Our target is a GIY-YIG domain-containing protein from a flowering plant. Here is its sequence: MRLLSHTFRCVKPPISNPPLSKSSSSSSKDPTLIVKSEPKPKLKQWCVYLIISSNSPIKTYVGVTLDFDRRLKQHNGEIKGGAKATRAGRPWICACTIHGFKDQSQACEFESKWKKVSRKISYEKKEEDVGKLLDDQTLRLLKHRERALGKVKCLFDCSQFEFDWKLDPF

The starting design is a helical minibinder of 69 residues: SFTREHERELEELFERNPIRALILAAKAQWENRYALRNGRDGTPEAQRRLDELLERFKRRLEEVFRERQ

Predicted starting complex, target first:
């Protein structure tokens, strides 16, 4: 059953052409050699993120990236490379970002667990006020993801992670 | 196009439903930026007002988070 192929999407992508190209740029032992030409590029902070659509259909999406600002533009069609799942409902808005992962593997595992737990909780929970306003659906979906995140936090040592909620559904 | 009346409506909505107000403001900001970039009815003035509005909404929402701590 190839349905059991646990090919982690995150494990594959970044290797073939690493932007690391001699990232030993921090080797500047000469404090006098200050090049102010450009701000430091984002070297690599693996980021797990949650975004929500602002137009119907109202949905959430969990992903992982080295460059959240660029990835969000891709989702919103401002640059190439968006995901098919996020074409509808644009623009998408950041609800949460998570940083502090030690490497890509940890970030991808976190992303995967968050997606999995989100799906599992959805089958258990039904506190619906059917027929309510569409605006309540945004809050319900954000609360659903936050509840799932709470369970995922129990699976990891989160002491080094930084959680930044932009749209806390609390 | 984004008007002062739209801005006032968003401010009023923020008191009742701050997350929805933030989402609608971000949607308006994105739409104005898209229109401006494509030579449509977007304006730099509307962009500045939307940028400021979103910053205010974010700050007020962060204060609410701090209160809940």
């Amino acid at each position: 059953m190839r349905l059991l192929s646990h090919t982690f999407r995150c494990v594959k992508p970044p290797i073939s052409n690493p932007p690391l190209s001699k990232s030993s740029s921090s080797s500047s032992k000469d404090p006098t050699l200050i090049v102010k030409s450009e701000p430091k590029p984002k070297l690599k902070q693996w980021c797990v993120y949650l975004i929500i659509s602002s137009n119907s259909p109202i949905k959430t999406y969990v992903g992982v990236t080295l460059d959240f600002d660029r990835r969000l533009k891709q989702h919103n069609g401002e640059i190439k490379g968006g995901a098919k799942a996020t074409r509808a409902g644009r623009p998408w808005i950041c609800a949460c970002t998570i940083h502090g992962f030690k490497d890509q593997s940890q970030a991808c595992e976190f992303e995967s667990k968050w997606k999995k737990v989100s799906r599992k909780i959805s089958y258990e929970k039904k506190e619906e006020d059917v027929g309510k306003l569409l605006d309540d659906q945004t809050l319900r979906l954000l609360k659903h993801r936050e509840r799932a995140l709470g369970k995922v936090k129990c699976l990891f040592d989160c002491s080094q992670f930084e959680f930044d909620w932009k749209l806390d559904p609390f | 196009s984004f008007t002062r009346e739209h801005e006032r409506e968003l401010e009023e909505l923020f008191e009742r439903n701050p997350i929805r107000a933030l989402i609608l403001a971000a949607k308006a900001q994105w739409e104005n930026r898209y229109a401006l970039r494509n030579g449509r009815d977007g304006t730099p003035e509307a962009q500045r007002r939307l940028d400021e509005l979103l910053e205010r909404f974010k700050r007020r929402l962060e204060e609410v988070f701090r209160e809940r701590q």

The site has a hydrophobic patch around the target's Ile93, Leu139 and Leu167. Nearby are loops carrying Pro91 and the polar Ser54, Asn55 and Glu78, and a tail ending in Phe170. Every structure and outcome we will discuss is a model's prediction, not a measurement. We compare each variant with the working design, meaning the best one so far.

## Variant 1

Basically, L22D + K27M pushes predicted binding downward. On the binder's second helix, Leu22 rests against the target's Leu167, while Lys27 hydrogen-bonds to the target's Asn55. Putting a charge beside leucine and removing a hydrogen-bond donor could both hurt, but the variant has no reliable placement to inspect. We keep the starting design.

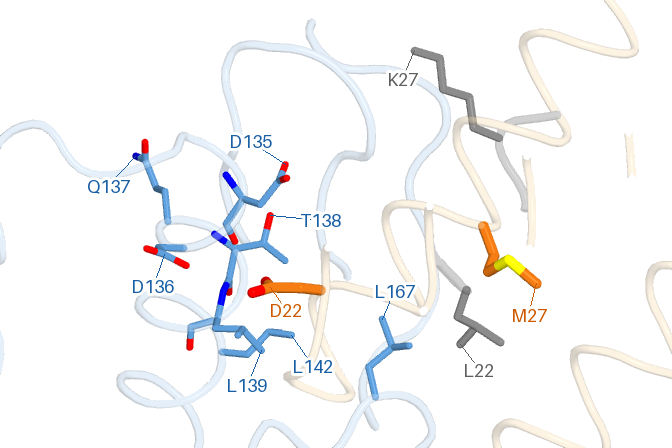
L22D + K27M on the earlier pose, with old side chains gray, new ones orange, and target residues, including Leu139 and Leu167, blue. These views use one predicted model apiece and draw its polar contacts as dashes; the text goes by what most predictions agree on, which may be fewer bonds.

## Variant 2

If W30F + F65V + R68V is tested, it should come out behind the working design. The original side chains meet the target's Pro91, Asp168 and Phe170, respectively. Each replacement is smaller, so lost packing is plausible, though the new arrangement is uncertain. We take none forward.

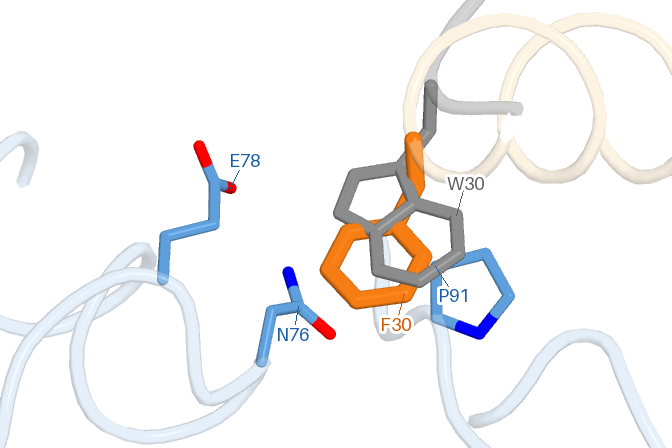
W30F beside the target's Asn76, Glu78 and Pro91.

## Variant 3

In silico, K27L should lower affinity for the target. This time position 27 changes alone. Lysine lies against the target's Pro91 and donates a hydrogen bond to Asn55, which leucine cannot do. With no trustworthy pose, we can only infer that the polar tip matters. Lysine stays.

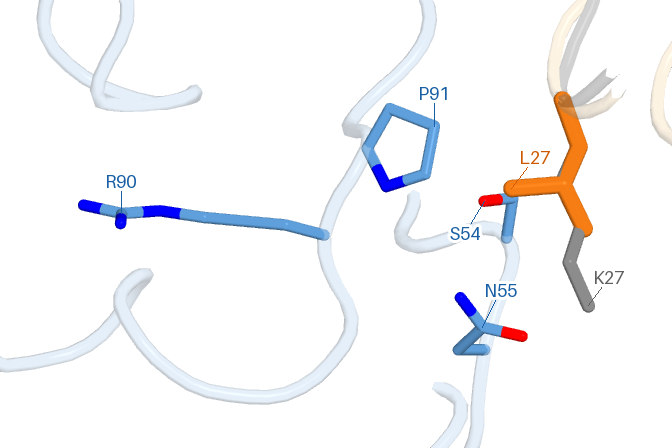
K27L on the earlier pose, near the target's Ser54, Asn55 and Pro91.

## Variant 4

In the I19V + R20E + K27R variant, the modelled interaction is weakened. The binder's Ile19 normally touches the target's Leu139 and Leu167, Arg20 forms a salt bridge with the target's Asp135, and Lys27 reaches the Asn55 loop. Valine may pack less well and glutamate may repel Asp135, whereas arginine keeps lysine's charge. The pose is unresolved and the effects inseparable, so we set the combination aside.

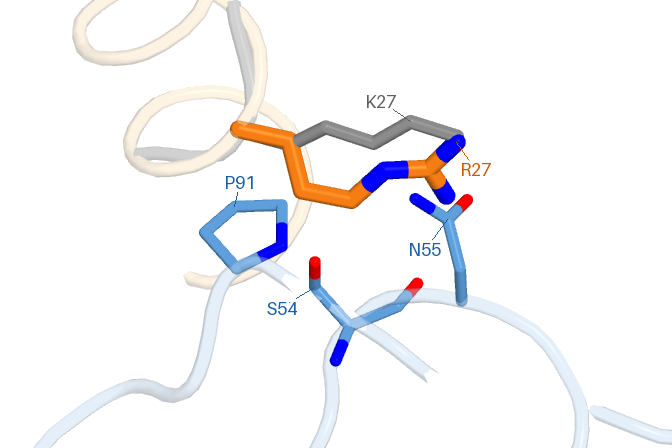
K27R on the earlier pose, beside the target's Ser54, Asn55 and Pro91.

## Variant 5

Basically, L61F pushes predicted binding sharply upward. On the binder's third helix, Leu61 only grazes the target's Lys166. Phenylalanine packs against both Lys166 and Leu167, suggesting that its broad ring fills space leucine leaves open.

The binder also shifts. Its Lys27 gains contact with the target's Ser54, and its Trp30 with Asn76 and Glu78, while its Ile23 leaves Ile93. So one change can rearrange contacts on another helix. This becomes our working design.

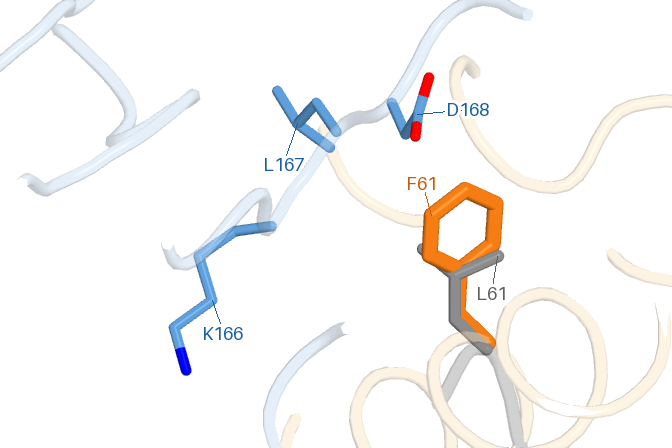
L61F by the target's Lys166, Leu167 and Asp168, with the old binder laid onto the new pose.

## Variant 6

If R66M + Q69M is tested, it should fall far behind the working design. Neither original residue, near the binder's C-terminus, holds a steady target contact, yet the variant cannot be placed with confidence. The contacts don't explain this loss. We drop both changes.

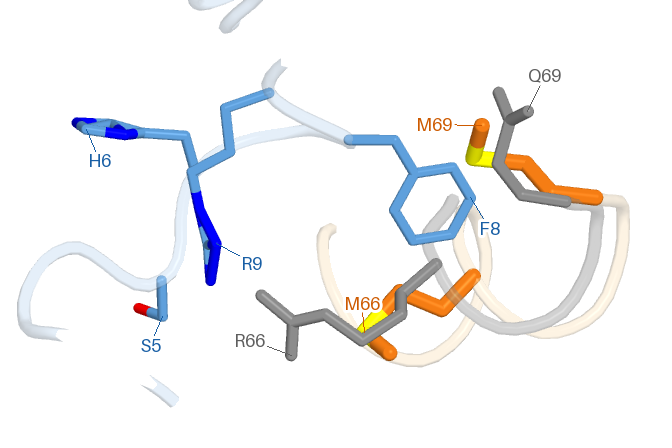
R66M + Q69M on the earlier pose, with the target's His6, Phe8 and Arg9.

## Variant 7

In silico, N17H + K27Q should greatly lower affinity. The binder's loop residue Asn17 hydrogen-bonds to the target's Asp135, and its Lys27 to Asn55. Glutamine is polar, but shorter than lysine and uncharged, so reach or charge may matter. We have no dependable pose, and histidine could share the blame. Neither is kept.

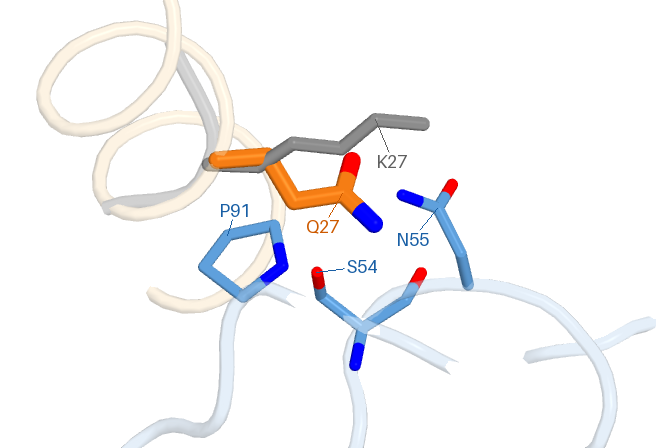
K27Q on the earlier pose, near the target's Ser54, Asn55 and Pro91.

## Variant 8

With L22I + K27R + N38H, the predicted interaction is strengthened. The binder's Ile22 preserves the contact with the target's Leu167. Its Arg27 keeps the hydrogen bond to Asn55 and adds one to the backbone of the target's Ser54. Position 38 has no steady contact before or after, and the binder's Arg20 loses its salt bridge.

Arginine's branched tip can donate hydrogen bonds in several directions, making it a plausible contributor. But it is never tested alone, and it also appeared in variant 4. We carry all three changes forward.

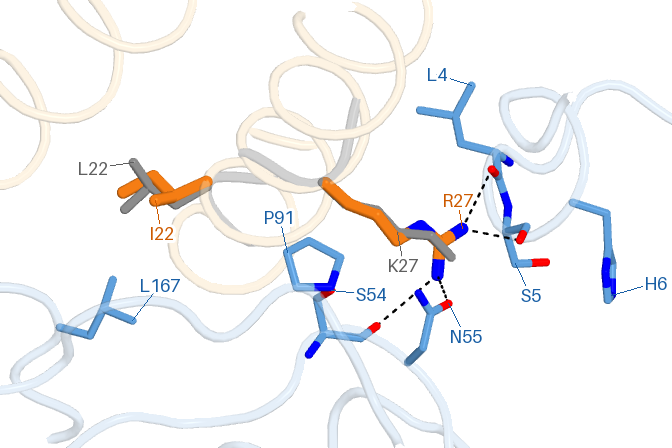
K27R + L22I with the target's Ser54, Asn55, Pro91 and Leu167, the old binder laid onto the new pose.

## Variant 9

Basically, H6Q + R40G leaves predicted binding about where it is. These binder positions, in the first helix and a loop, have no lasting target contact in either version, which fits the result. The working design stands.

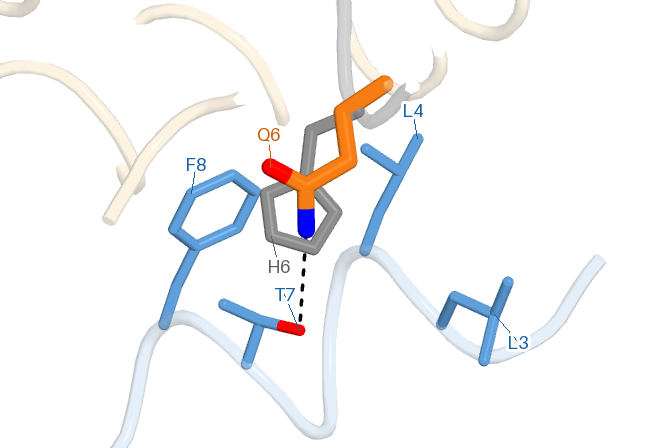
H6Q with the target's Leu4, Thr7 and Phe8.

## Variant 10

If H6Q + N17Y + A28I is tested, it should come out far behind. The binder's Asn17 has no steady partner in the working design; tyrosine reaches the target's Leu133, and the pose moves. Positions 6 and 28 stay out of contact. Since H6Q was just tolerated, suspicion falls on the two bulkier replacements. We discard the set.

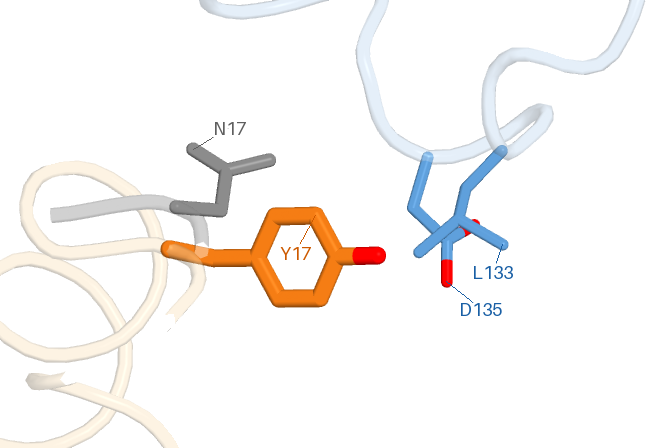
N17Y beside the target's Leu133 and Asp135.

## Variant 11

In silico, F2Y + E9D + I23F should lower affinity substantially. Only position 23 steadily touches the target, at Ser54, Ile93 and Thr138. Phenylalanine adds Ile52, but the binder shifts: its Trp30 loses a hydrogen bond to the target's Glu78, and its Phe65 leaves Asp168. The ring may be too bulky here, although the other changes could contribute. We keep none.

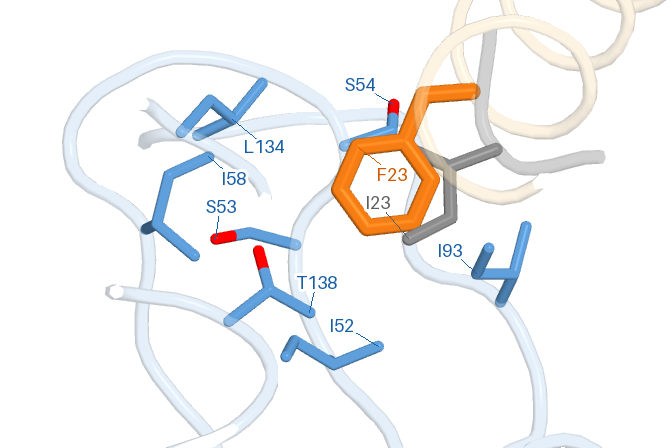
I23F among the target's Ile52, Ser54, Ile93 and Thr138.

## Variant 12

In the H6N + E9W variant, the computed interaction is weakened. Both first-helix positions acquire contacts at the target's N-terminus: the binder's Asn6 with Leu4 and Phe8, and its Trp9 with Met1 and Leu4. Why that fares worse is unclear, but extra contact is no guarantee of improvement. Both changes go.

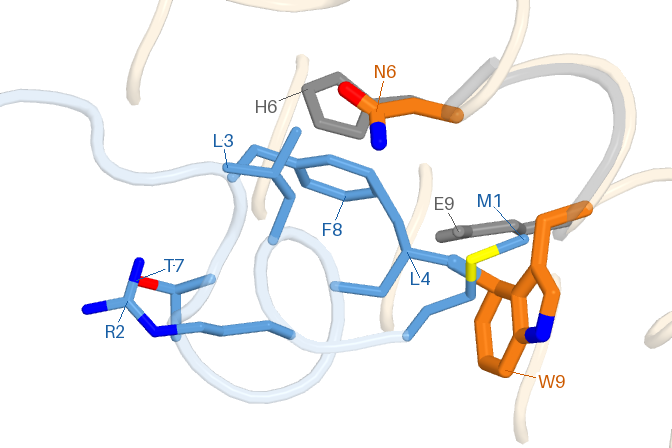
H6N + E9W beside the target's Met1, Leu4 and Phe8.

## Variant 13

Basically, H6S + E31D + R33V pushes predicted binding steeply downward. Valine removes the binder's salt bridge to the target's Glu78, aspartate gives up a faint contact with the target's Asn55, and position 6 remains unengaged. As the binder moves, its Ile19 gains Leu142, but its Trp30 loses a hydrogen bond to the backbone of Asn76. The broken charge pair is a likely cause, though not an isolated one. The working design stays.

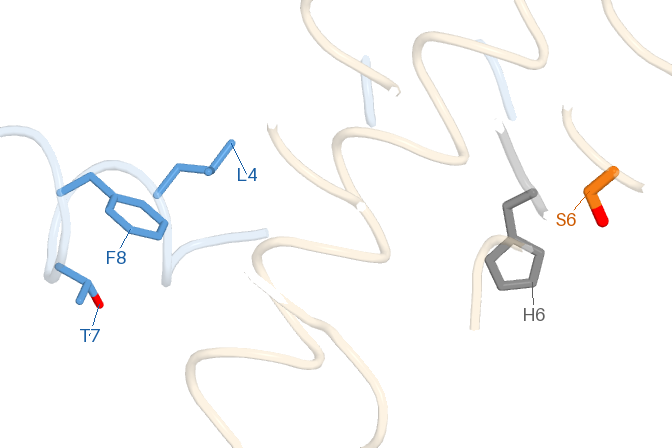
H6S with the target's Leu4, Thr7 and Phe8.

## Variant 14

If V64L + F65K is tested, it should come out ahead of the working design. The binder's Phe65 leans on the target's Asp168. Lysine keeps that contact, adds Phe170 and hydrogen-bonds to the backbone of Trp165. Its carbon chain and charged tip seem suited to this partly aromatic, partly acidic tail. The binder's Phe61 and Arg68 also gain contact with Phe170. The new Leu64 merely brushes that ring, but may help too. We adopt both changes.

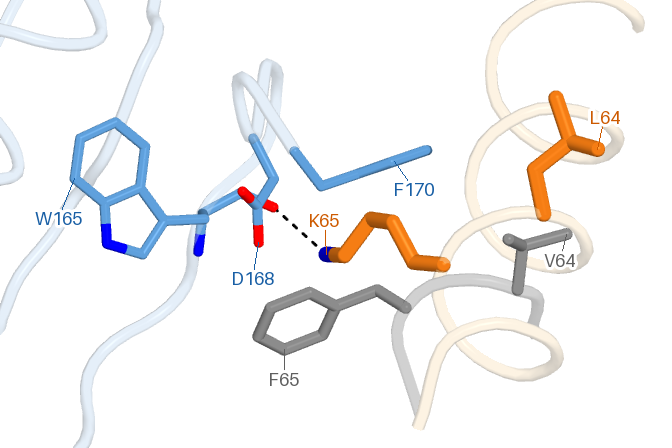
V64L + F65K beside the target's Trp165, Asp168 and Phe170.

## Variant 15

In silico, F61H should lower affinity. Histidine retains contact with the target's Asp168 and Phe170, and even hydrogen-bonds to the Asp168 backbone, but it loses Leu167. Leucine at this position lacked that contact as well, suggesting that hydrophobic packing there is worth more than the new bond. Phenylalanine stays.

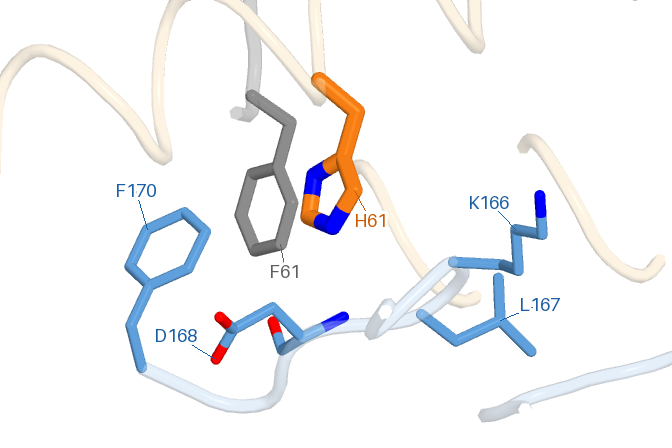
F61H beside the target's Leu167, Asp168 and Phe170.

## Variant 16

With H38F, the modelled interaction is essentially preserved. The binder's His38, at the end of the second helix, only skims the target's Leu20, and phenylalanine finds no steady partner. Although the pose shifts, this position appears to matter little. We retain histidine.

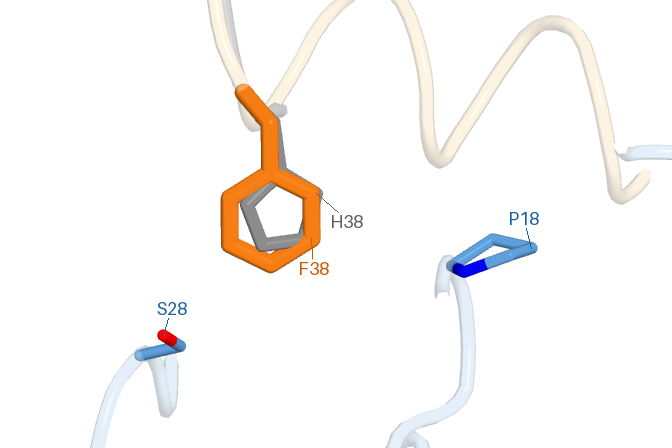
H38F with the target's Pro18 and Ser28, the old binder laid onto the new pose.

## What the predictions favor

The best design of the series carries L22I + K27R + N38H + L61F + V64L + F65K. It ranks far above the start, and its interface is confidently predicted. Here is its sequence: SFTREHERELEELFERNPIRAIILAARAQWENRYALRHGRDGTPEAQRRLDELLERFKRRFEELKRERQ

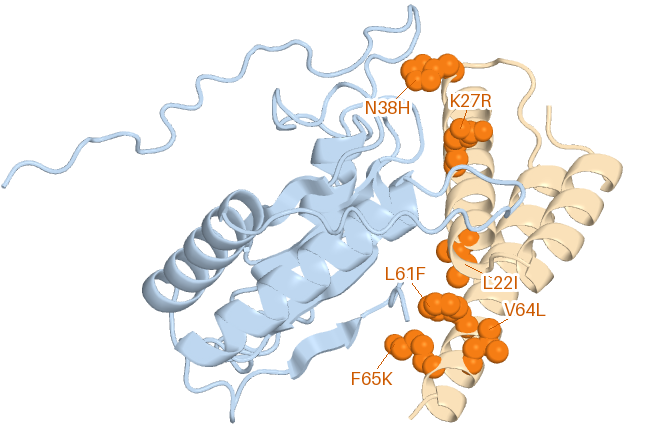
The whole final complex, with the target pale blue, the binder pale orange and side chains that differ from the start as orange spheres.

So what does this target want? On the binder's second helix, the predictions favor modest hydrophobic side chains: isoleucines at 19, 22 and 23 around the target's Leu167, and Ala26 against its Ile93. Position 27 seems to need a long, positive hydrogen-bond donor for the target's Ser54 and Asn55. Farther along, the binder's Trp30 covers Pro91 and joins its neighbors Arg33 and Arg37 in engaging the target's Glu78.

On the third helix, they favor a nonpolar aromatic ring at 61, the clearest single gain, with Lys65 and Arg68 lying along the target's tail.

Avoid leucine at 27 and histidine at 61. On the less direct evidence of combined changes, the predictions also discourage acids at 20 and 22, extra bulk at 23, and giving up the positive charge at 33.